A tyrosine, its aromatic ring tipped with a hydroxyl, sits on a helix shared with two tryptophans and a methionine in an autoinducer binding domain-containing protein from Pseudomonas. This protein is the target, and the binder is a 64-residue minibinder with two helices. Every structure and outcome here is computed, and none is measured.

Target sequence: MINRTAADWQRLQDLPALLEQLPTLAAELAFPFYSFTYSSQNHQLSAGNLPPQGTQLVQAALDLRPDTRHYSNMPVMWSENAFQSAAGSWATAYALGLRYGWIQPLHDGSGRSSLTLLRPHVRLSITEHYEKAAWVMWLGERLHLAAAREAGLAEREHGPAFNPAQRNRCN

Starting binder: MKTIEELDKQGDRARRKFIELFFRIFVENEETGMSKEERKELAKEALKVFVELMEINLELIKKQ

Structure prediction before any mutation:
Amino acid sequence: MINRTAADWQRLQDLPALLEQLPTLAAELAFPFYSFTYSSQNHQLSAGNLPPQGTQLVQAALDLRPDTRHYSNMPVMWSENAFQSAAGSWATAYALGLRYGWIQPLHDGSGRSSLTLLRPHVRLSITEHYEKAAWVMWLGERLHLAAAREAGLAEREHGPAFNPAQRNRCN
Amino acid sequence: MKTIEELDKQGDRARRKFIELFFRIFVENEETGMSKEERKELAKEALKVFVELMEINLELIKKQ
């Protein structure tokens, strides 16, 4: 379990700083594989160390939750059940060592993100999930808000000319 | 019976509460000197909120 003061955690609000610390924090939580993605109408970013197919596998697991009309912030447990609608995806994930962990999604009016933590060994117990859930939810929220701020800055610098009608609903 | 939107809002509130309780128990407790009795009561509340999060997730899955 990560052991940090509340003041130290609050100072990690800047996206570059959070992304720089993300691999260390993931390793401290015992997950050598991590991935963070953020998307809005005009901005997308991704950071992580998953094998090449990993981002597509994360999206496939998220797509098992088809109630996209009302985005959910609830965790998606990484298991064979997460890939029921994506034939072969679980076998691929398993072969790559992406076997145990979960995805913590978050969405709001700015956009949608996910923080994924995975490991090749040691099944995830309910006790371990409970003990680590708050840290992962907190980190996911910090990353999301920081990414949203970056997206707002990028939109202001580059303008919205490419998709003007869609931008009216981003904020 | 709750709508998907109501469940999502309930889930957001529960998630924020769980994070708050967790930090009070495991981070701020070391800085504030929380008593054993206080820590035990907060831990009970944190577990209750975590179970609520799991129940909300299951209910959202059933509405698919």

Trial 1 makes L53Q in the binder's second helix. The starting design has no reliable placement on the target, so Leu53 has no known partners. The variant scores below the start. It too fails to settle, leaving no contacts to explain the difference.

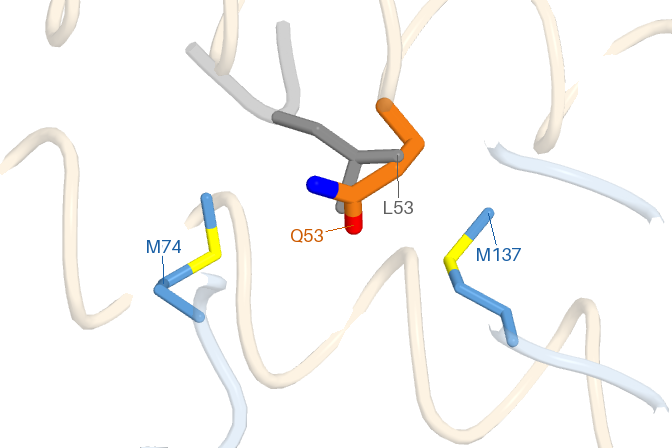
L53Q near target Met74 and Met137, with the old side chain gray, the new one orange and target residues blue. Dashes in these pictures mark polar contacts in a single prediction; only those that persist from model to model count as bonds in the text.

Trial 2 makes F26H in the first helix, where the contacts of Phe26 are likewise unknown. Predicted affinity is higher, and this becomes the best design so far. The binder now takes a definite position, yet His26 has no consistent partner on the target. A more polar ring may suit an exposed spot, but the contacts do not explain the gain.

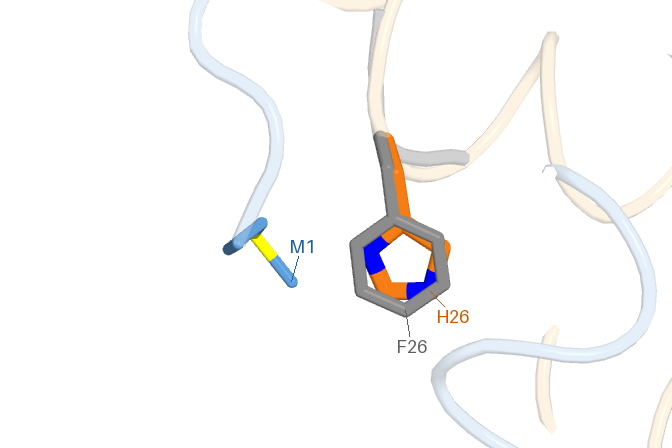
F26H near target Met1.

Trial 3, I19T, replaces a first-helix isoleucine that rests on target Met137 and Trp138. The edit is expected to hurt. Thr19 keeps both partners, but binder Asp8 loses its hydrogen bond to target His70, and binder Arg16 its salt bridge to target Glu141. The smaller, polar threonine probably fills this greasy patch less well.

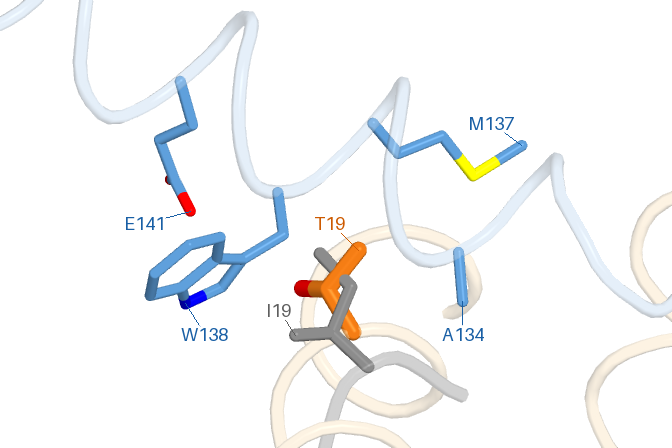
I19T among target Ala134, Met137, Trp138 and Glu141.

Trial 4 combines F22W+F50Q. Binder Phe22 lies against target Glu131, Ala134 and Trp135, while Phe50, on the second helix, meets target His129 and Tyr130. The pair is predicted to be very damaging. The binder no longer docks reliably. Crowding at 22 or lost hydrophobic surface at 50 could be responsible, and this trial cannot separate them.

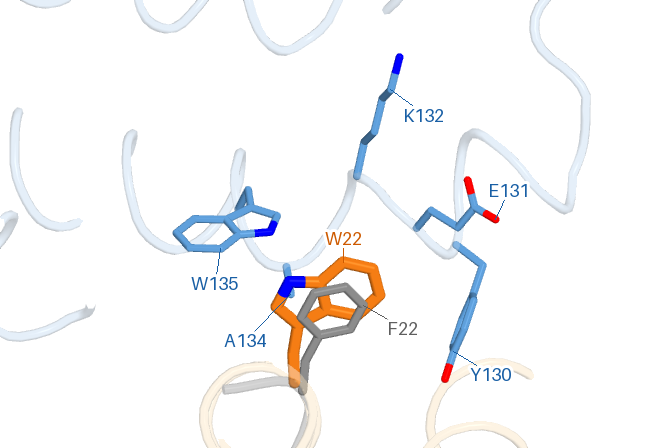
F22W laid onto the earlier design's pose, beside target Tyr130, Glu131, Ala134 and Trp135.

Trial 5 makes F22L, changing only the ring that touches target Glu131, Ala134 and Trp135. It scores below the best design so far. Leu22 retains Ala134 and Trp135 but gives up Glu131, and the backbone of binder Leu47 gains a hydrogen bond to target Tyr130. A smaller side chain that is still hydrophobic seems to offer no advantage here.

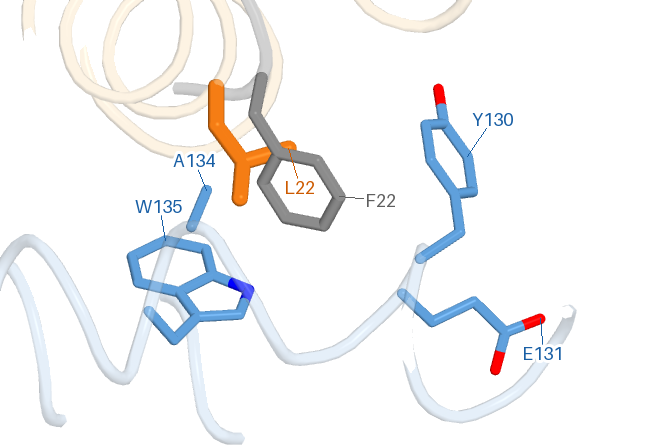
F22L beside target Glu131, Ala134 and Trp135.

Trial 6 is D8E+A46F. Binder Asp8 hydrogen bonds to His70 and Ser72 in a target loop, and binder Ala46 just grazes target Tyr130. Predicted affinity is much lower. No dependable binding arrangement remains. The longer acid may overshoot its partners, or the phenyl ring may crowd the tyrosine, but neither edit is tested alone.

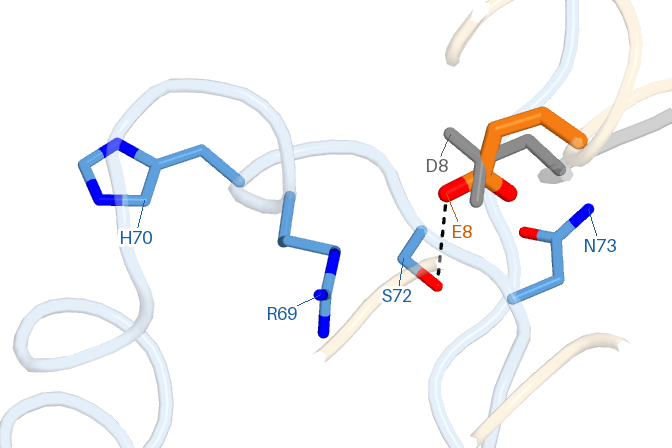
D8E near target Arg69, His70, Ser72 and Asn73.

Trial 7, F50T, exchanges the ring lying on target His129 and Tyr130 for a short, branched side chain. This is predicted to impair binding. The binder again loses its defined position, which suggests that threonine covers too little surface to anchor the second helix.

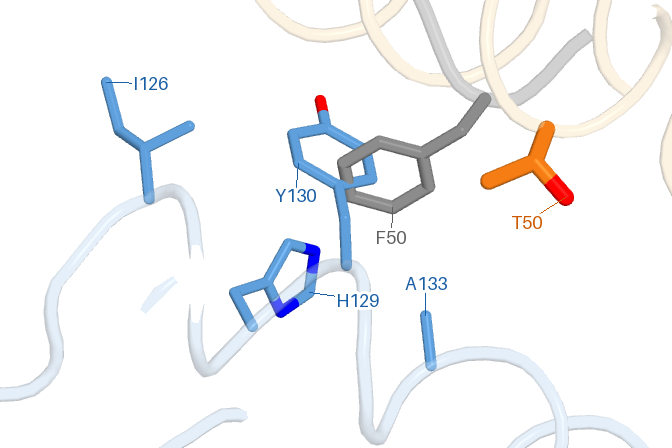
F50T near target Ile126, His129, Tyr130 and Ala133.

Trial 8 tries F50L at the same contact with target His129 and Tyr130. The variant scores below the best design so far. Leu50 reaches only Tyr130, and the binder shifts, bringing its Phe18 and Leu53 onto target Met137 while breaking the hydrogen bond from Asp8 to target His70. Hydrophobic character appears enough to keep the binder docked, but a poor substitute for a broad, flat ring.

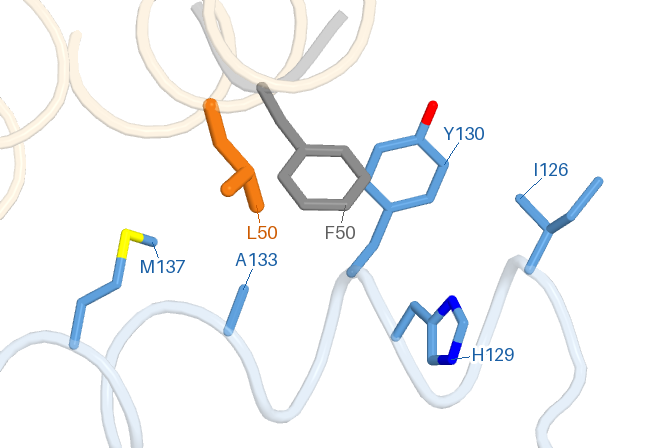
F50L among target Ile126, His129, Tyr130, Ala133 and Met137.

Trial 9 makes A43V+F50L, both in the second helix. Ala43 brushes target Tyr130, and Phe50 leans on that tyrosine and His129. Together the edits are expected to hurt. Val43 finds no lasting partner, Leu50 only skims target Tyr130 and Ala133, and the displaced binder loses its Arg16 salt bridge. Valine evidently does not make up for the missing ring.

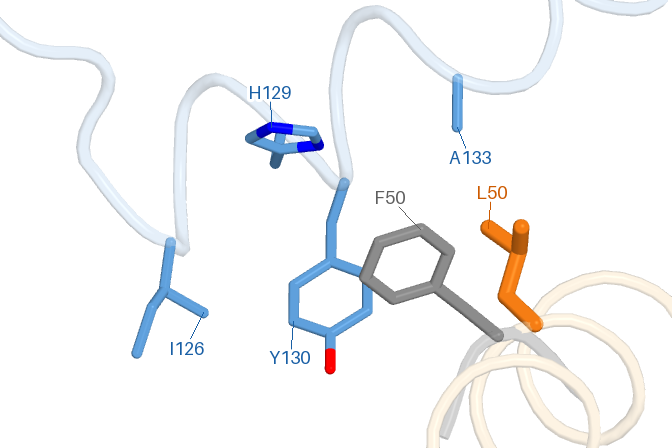
F50L, here accompanied by A43V, near target Ile126, His129, Tyr130 and Ala133.

Trial 10 is F23E+N57Y. Binder Phe23 contacts target Ala6, Trp135 and Trp138, while Asn57 touches target Met74 and hydrogen bonds to the backbone of Pro75. The pair is predicted to be tolerated, with no clear gain, and is not kept. Glu23 hydrogen bonds to target Trp138 and forms a salt bridge with Arg142, and Tyr57 lies against Met74 and Pro75. The binder also moves, losing its polar links to target His70 and Glu141, so gains and losses may cancel.

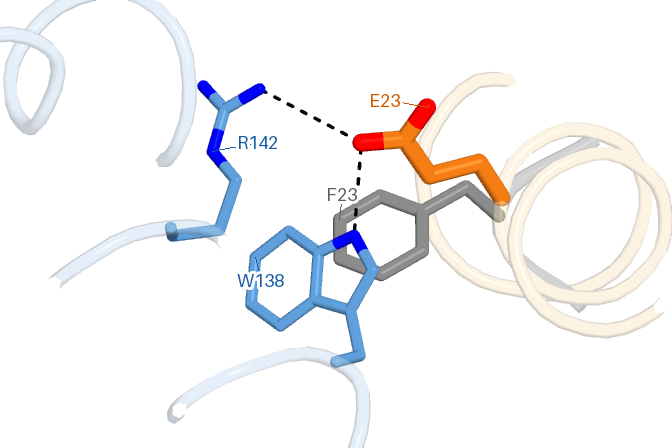
F23E beside target Trp138 and Arg142, with the old binder laid onto the new pose.

Trial 11 makes V27I+A46H. Val27, in the first helix, touches target Ala6 and Trp135, and Ala46 has only a glancing contact with target Tyr130. Predicted affinity is much higher, and both edits join F26H in the best design so far. Ile27 contacts Ala6, His46 both presses against Tyr130 and hydrogen bonds to it, and binder Phe18 picks up target Met137. A polar ring is a natural partner for tyrosine, which makes His46 an appealing explanation, but the credit belongs to the pair.

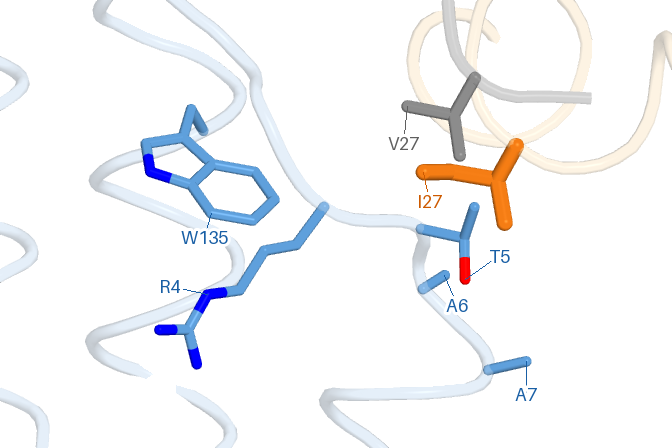
V27I near target Arg4, Thr5, Ala6, Ala7 and Trp135.

Trial 12 makes F22N, where the phenylalanine now contacts target Ala134 and Trp135. The edit is predicted to improve binding greatly and is carried forward. Asn22 keeps both partners, while binder His26 and Ile27 come onto target Trp135 and Phe50 reaches target Ala133. A compact, polar side chain may let the helices seat more closely. Size alone is an unlikely explanation, since leucine scored below phenylalanine, although in an earlier design.

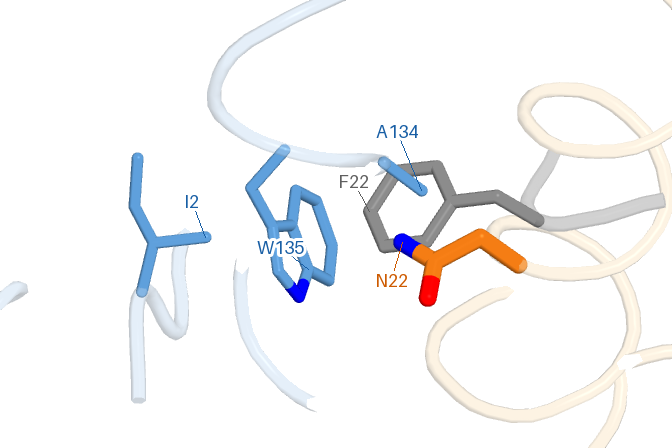
F22N beside target Ile2, Ala134 and Trp135.

Trial 13 tests N57Y alone, replacing the asparagine that touches target Met74 and bonds to the Pro75 backbone. Predicted affinity is essentially unchanged, so Asn57 stays. Tyr57 spreads over target Asn73, Met74 and Pro75, but the backbone hydrogen bond disappears, as does the one from binder Asp12 to Asn73. Extra packing seems merely to offset those losses.

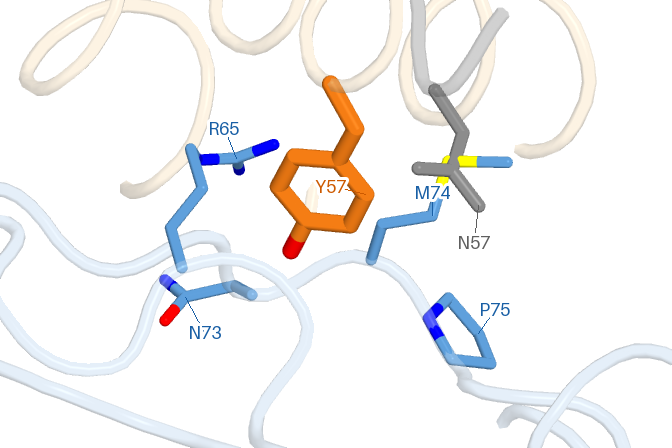
N57Y near target Arg65, Asn73, Met74 and Pro75.

Trial 14 tests F23E alone, at the ring now lying against target Trp135 and Trp138. It is predicted to be damaging. Glu23 touches and hydrogen bonds to Trp138, but leaves Trp135 and shows no salt bridge to target Arg142 this time. A charged group is probably poor compensation for aromatic packing against both tryptophans.

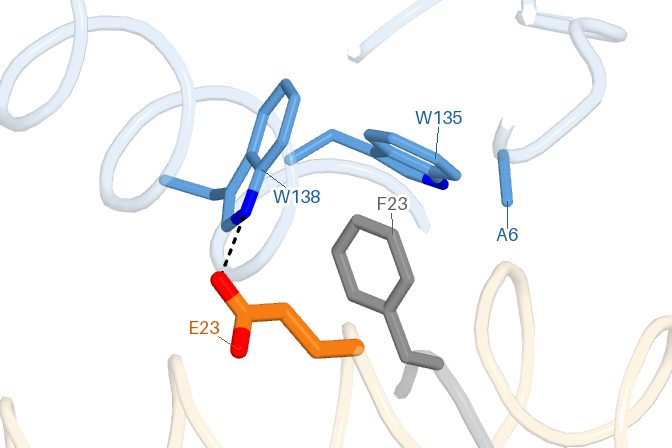
F23E near target Ala6, Trp135 and Trp138.

Trial 15 combines E30A+I61E. Binder Glu30 lightly touches target Asn3, and Ile61 has no regular partner. The variant scores level with the best design so far and is not adopted. Ala30 makes no consistent contact, and Glu61 only brushes target Arg65. Both positions appear too peripheral for these edits to matter much.

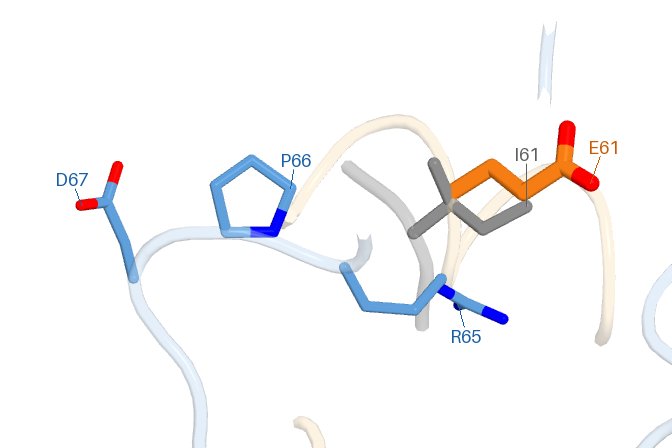
I61E near target Arg65, Pro66 and Asp67.

Trial 16, L53F, enlarges a leucine that contacts target Met74 and Met137. The edit is expected neither to help nor to hurt, and Leu53 remains. Phe53 keeps Met137 and trades Met74 for Asn73. Binder Met54 gains contacts with that target loop, but Asp12 and Asn57 lose their hydrogen bonds to it. The ring seems to fit at the price of rearranging its neighbors.

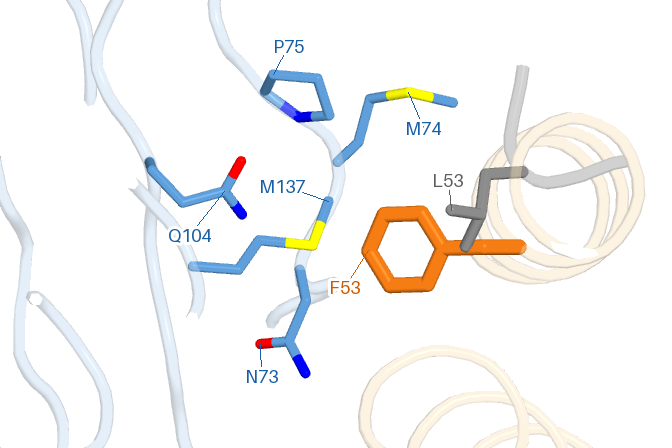
L53F among target Asn73, Met74, Pro75, Gln104 and Met137.

Trial 17 makes F50D, at a ring that now spans target Ile126, His129, Tyr130 and Ala133. The variant scores far below the best design so far. The binder cannot be placed with any certainty. Aspartate likely fails in two ways, removing broad packing and pushing a charge into a largely nonpolar patch.

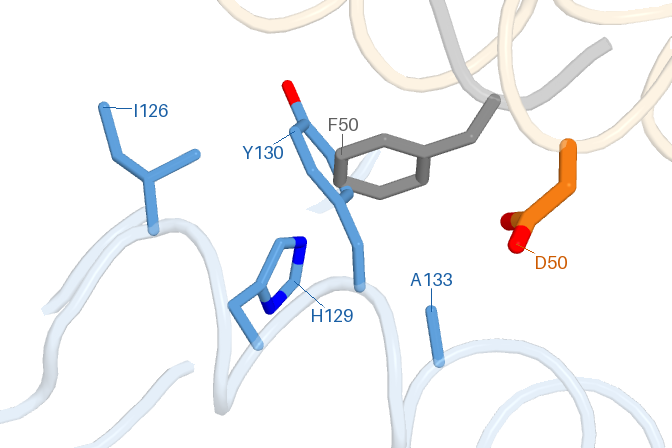
F50D near target Ile126, His129, Tyr130 and Ala133.

Trial 18 makes F18L in the first helix, where Phe18 covers target Tyr130, Ala133, Ala134 and Met137. Predicted affinity is lower. Leu18 retains only Met137, and the backbone of binder Leu47 loses its hydrogen bond to target Tyr130. The two target alanines leave a low stretch of surface that probably needs a larger side chain to fill it.

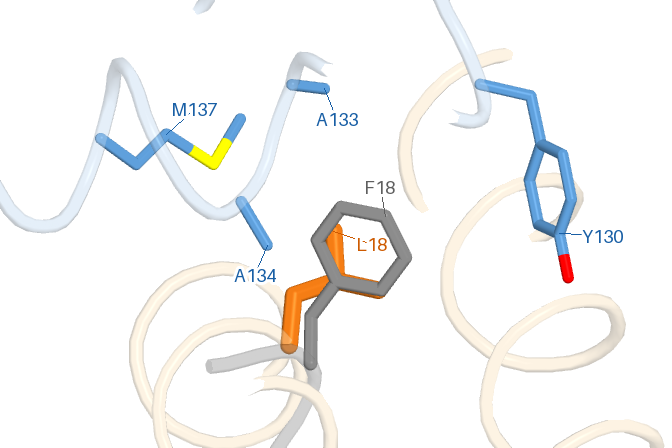
F18L beside target Tyr130, Ala133, Ala134 and Met137.

The best design overall comes from trial 12 and carries F22N+F26H+V27I+A46H. It scores far above the start, and its interface is predicted with confidence.

Final binder: MKTIEELDKQGDRARRKFIELNFRIHIENEETGMSKEERKELAKEHLKVFVELMEINLELIKKQ

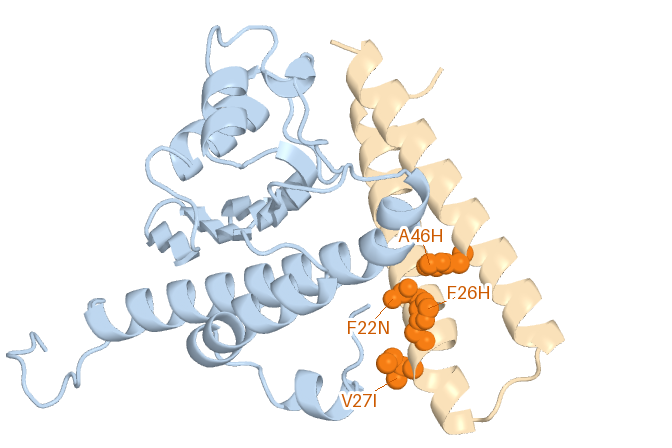
The final complex, with the target pale blue, the binder pale orange and the side chains that differ from the start shown as orange spheres.

The predictions favor a binder that covers the target helix from Ile126 to Trp138 with large hydrophobic side chains. Binder Phe50 has the strongest support, since every replacement tried scores lower. Phe18 over the target alanines, Ile19 on target Met137 and Trp138, and Phe23 against the tryptophans complete this core. Within it, position 22 does best with a compact, polar asparagine. Binder His26 and the jointly introduced Ile27 and His46 are also favored, the first two lying on target Trp135 and the last hydrogen bonding to Tyr130.

Around the core, the modelled interface uses polar links: binder Asp8, Asp12 and Asn57 bond to target His70, Asn73 and the Pro75 backbone, and binder Arg15 and Arg16 pair with target Glu141. Aromatic rings at binder positions 53 and 57 are predicted to be tolerated without benefit. The predictions argue against shrinking the side chains at 18, 19 or 50, using leucine at 22, or placing an acid at 23 or, above all, at 50.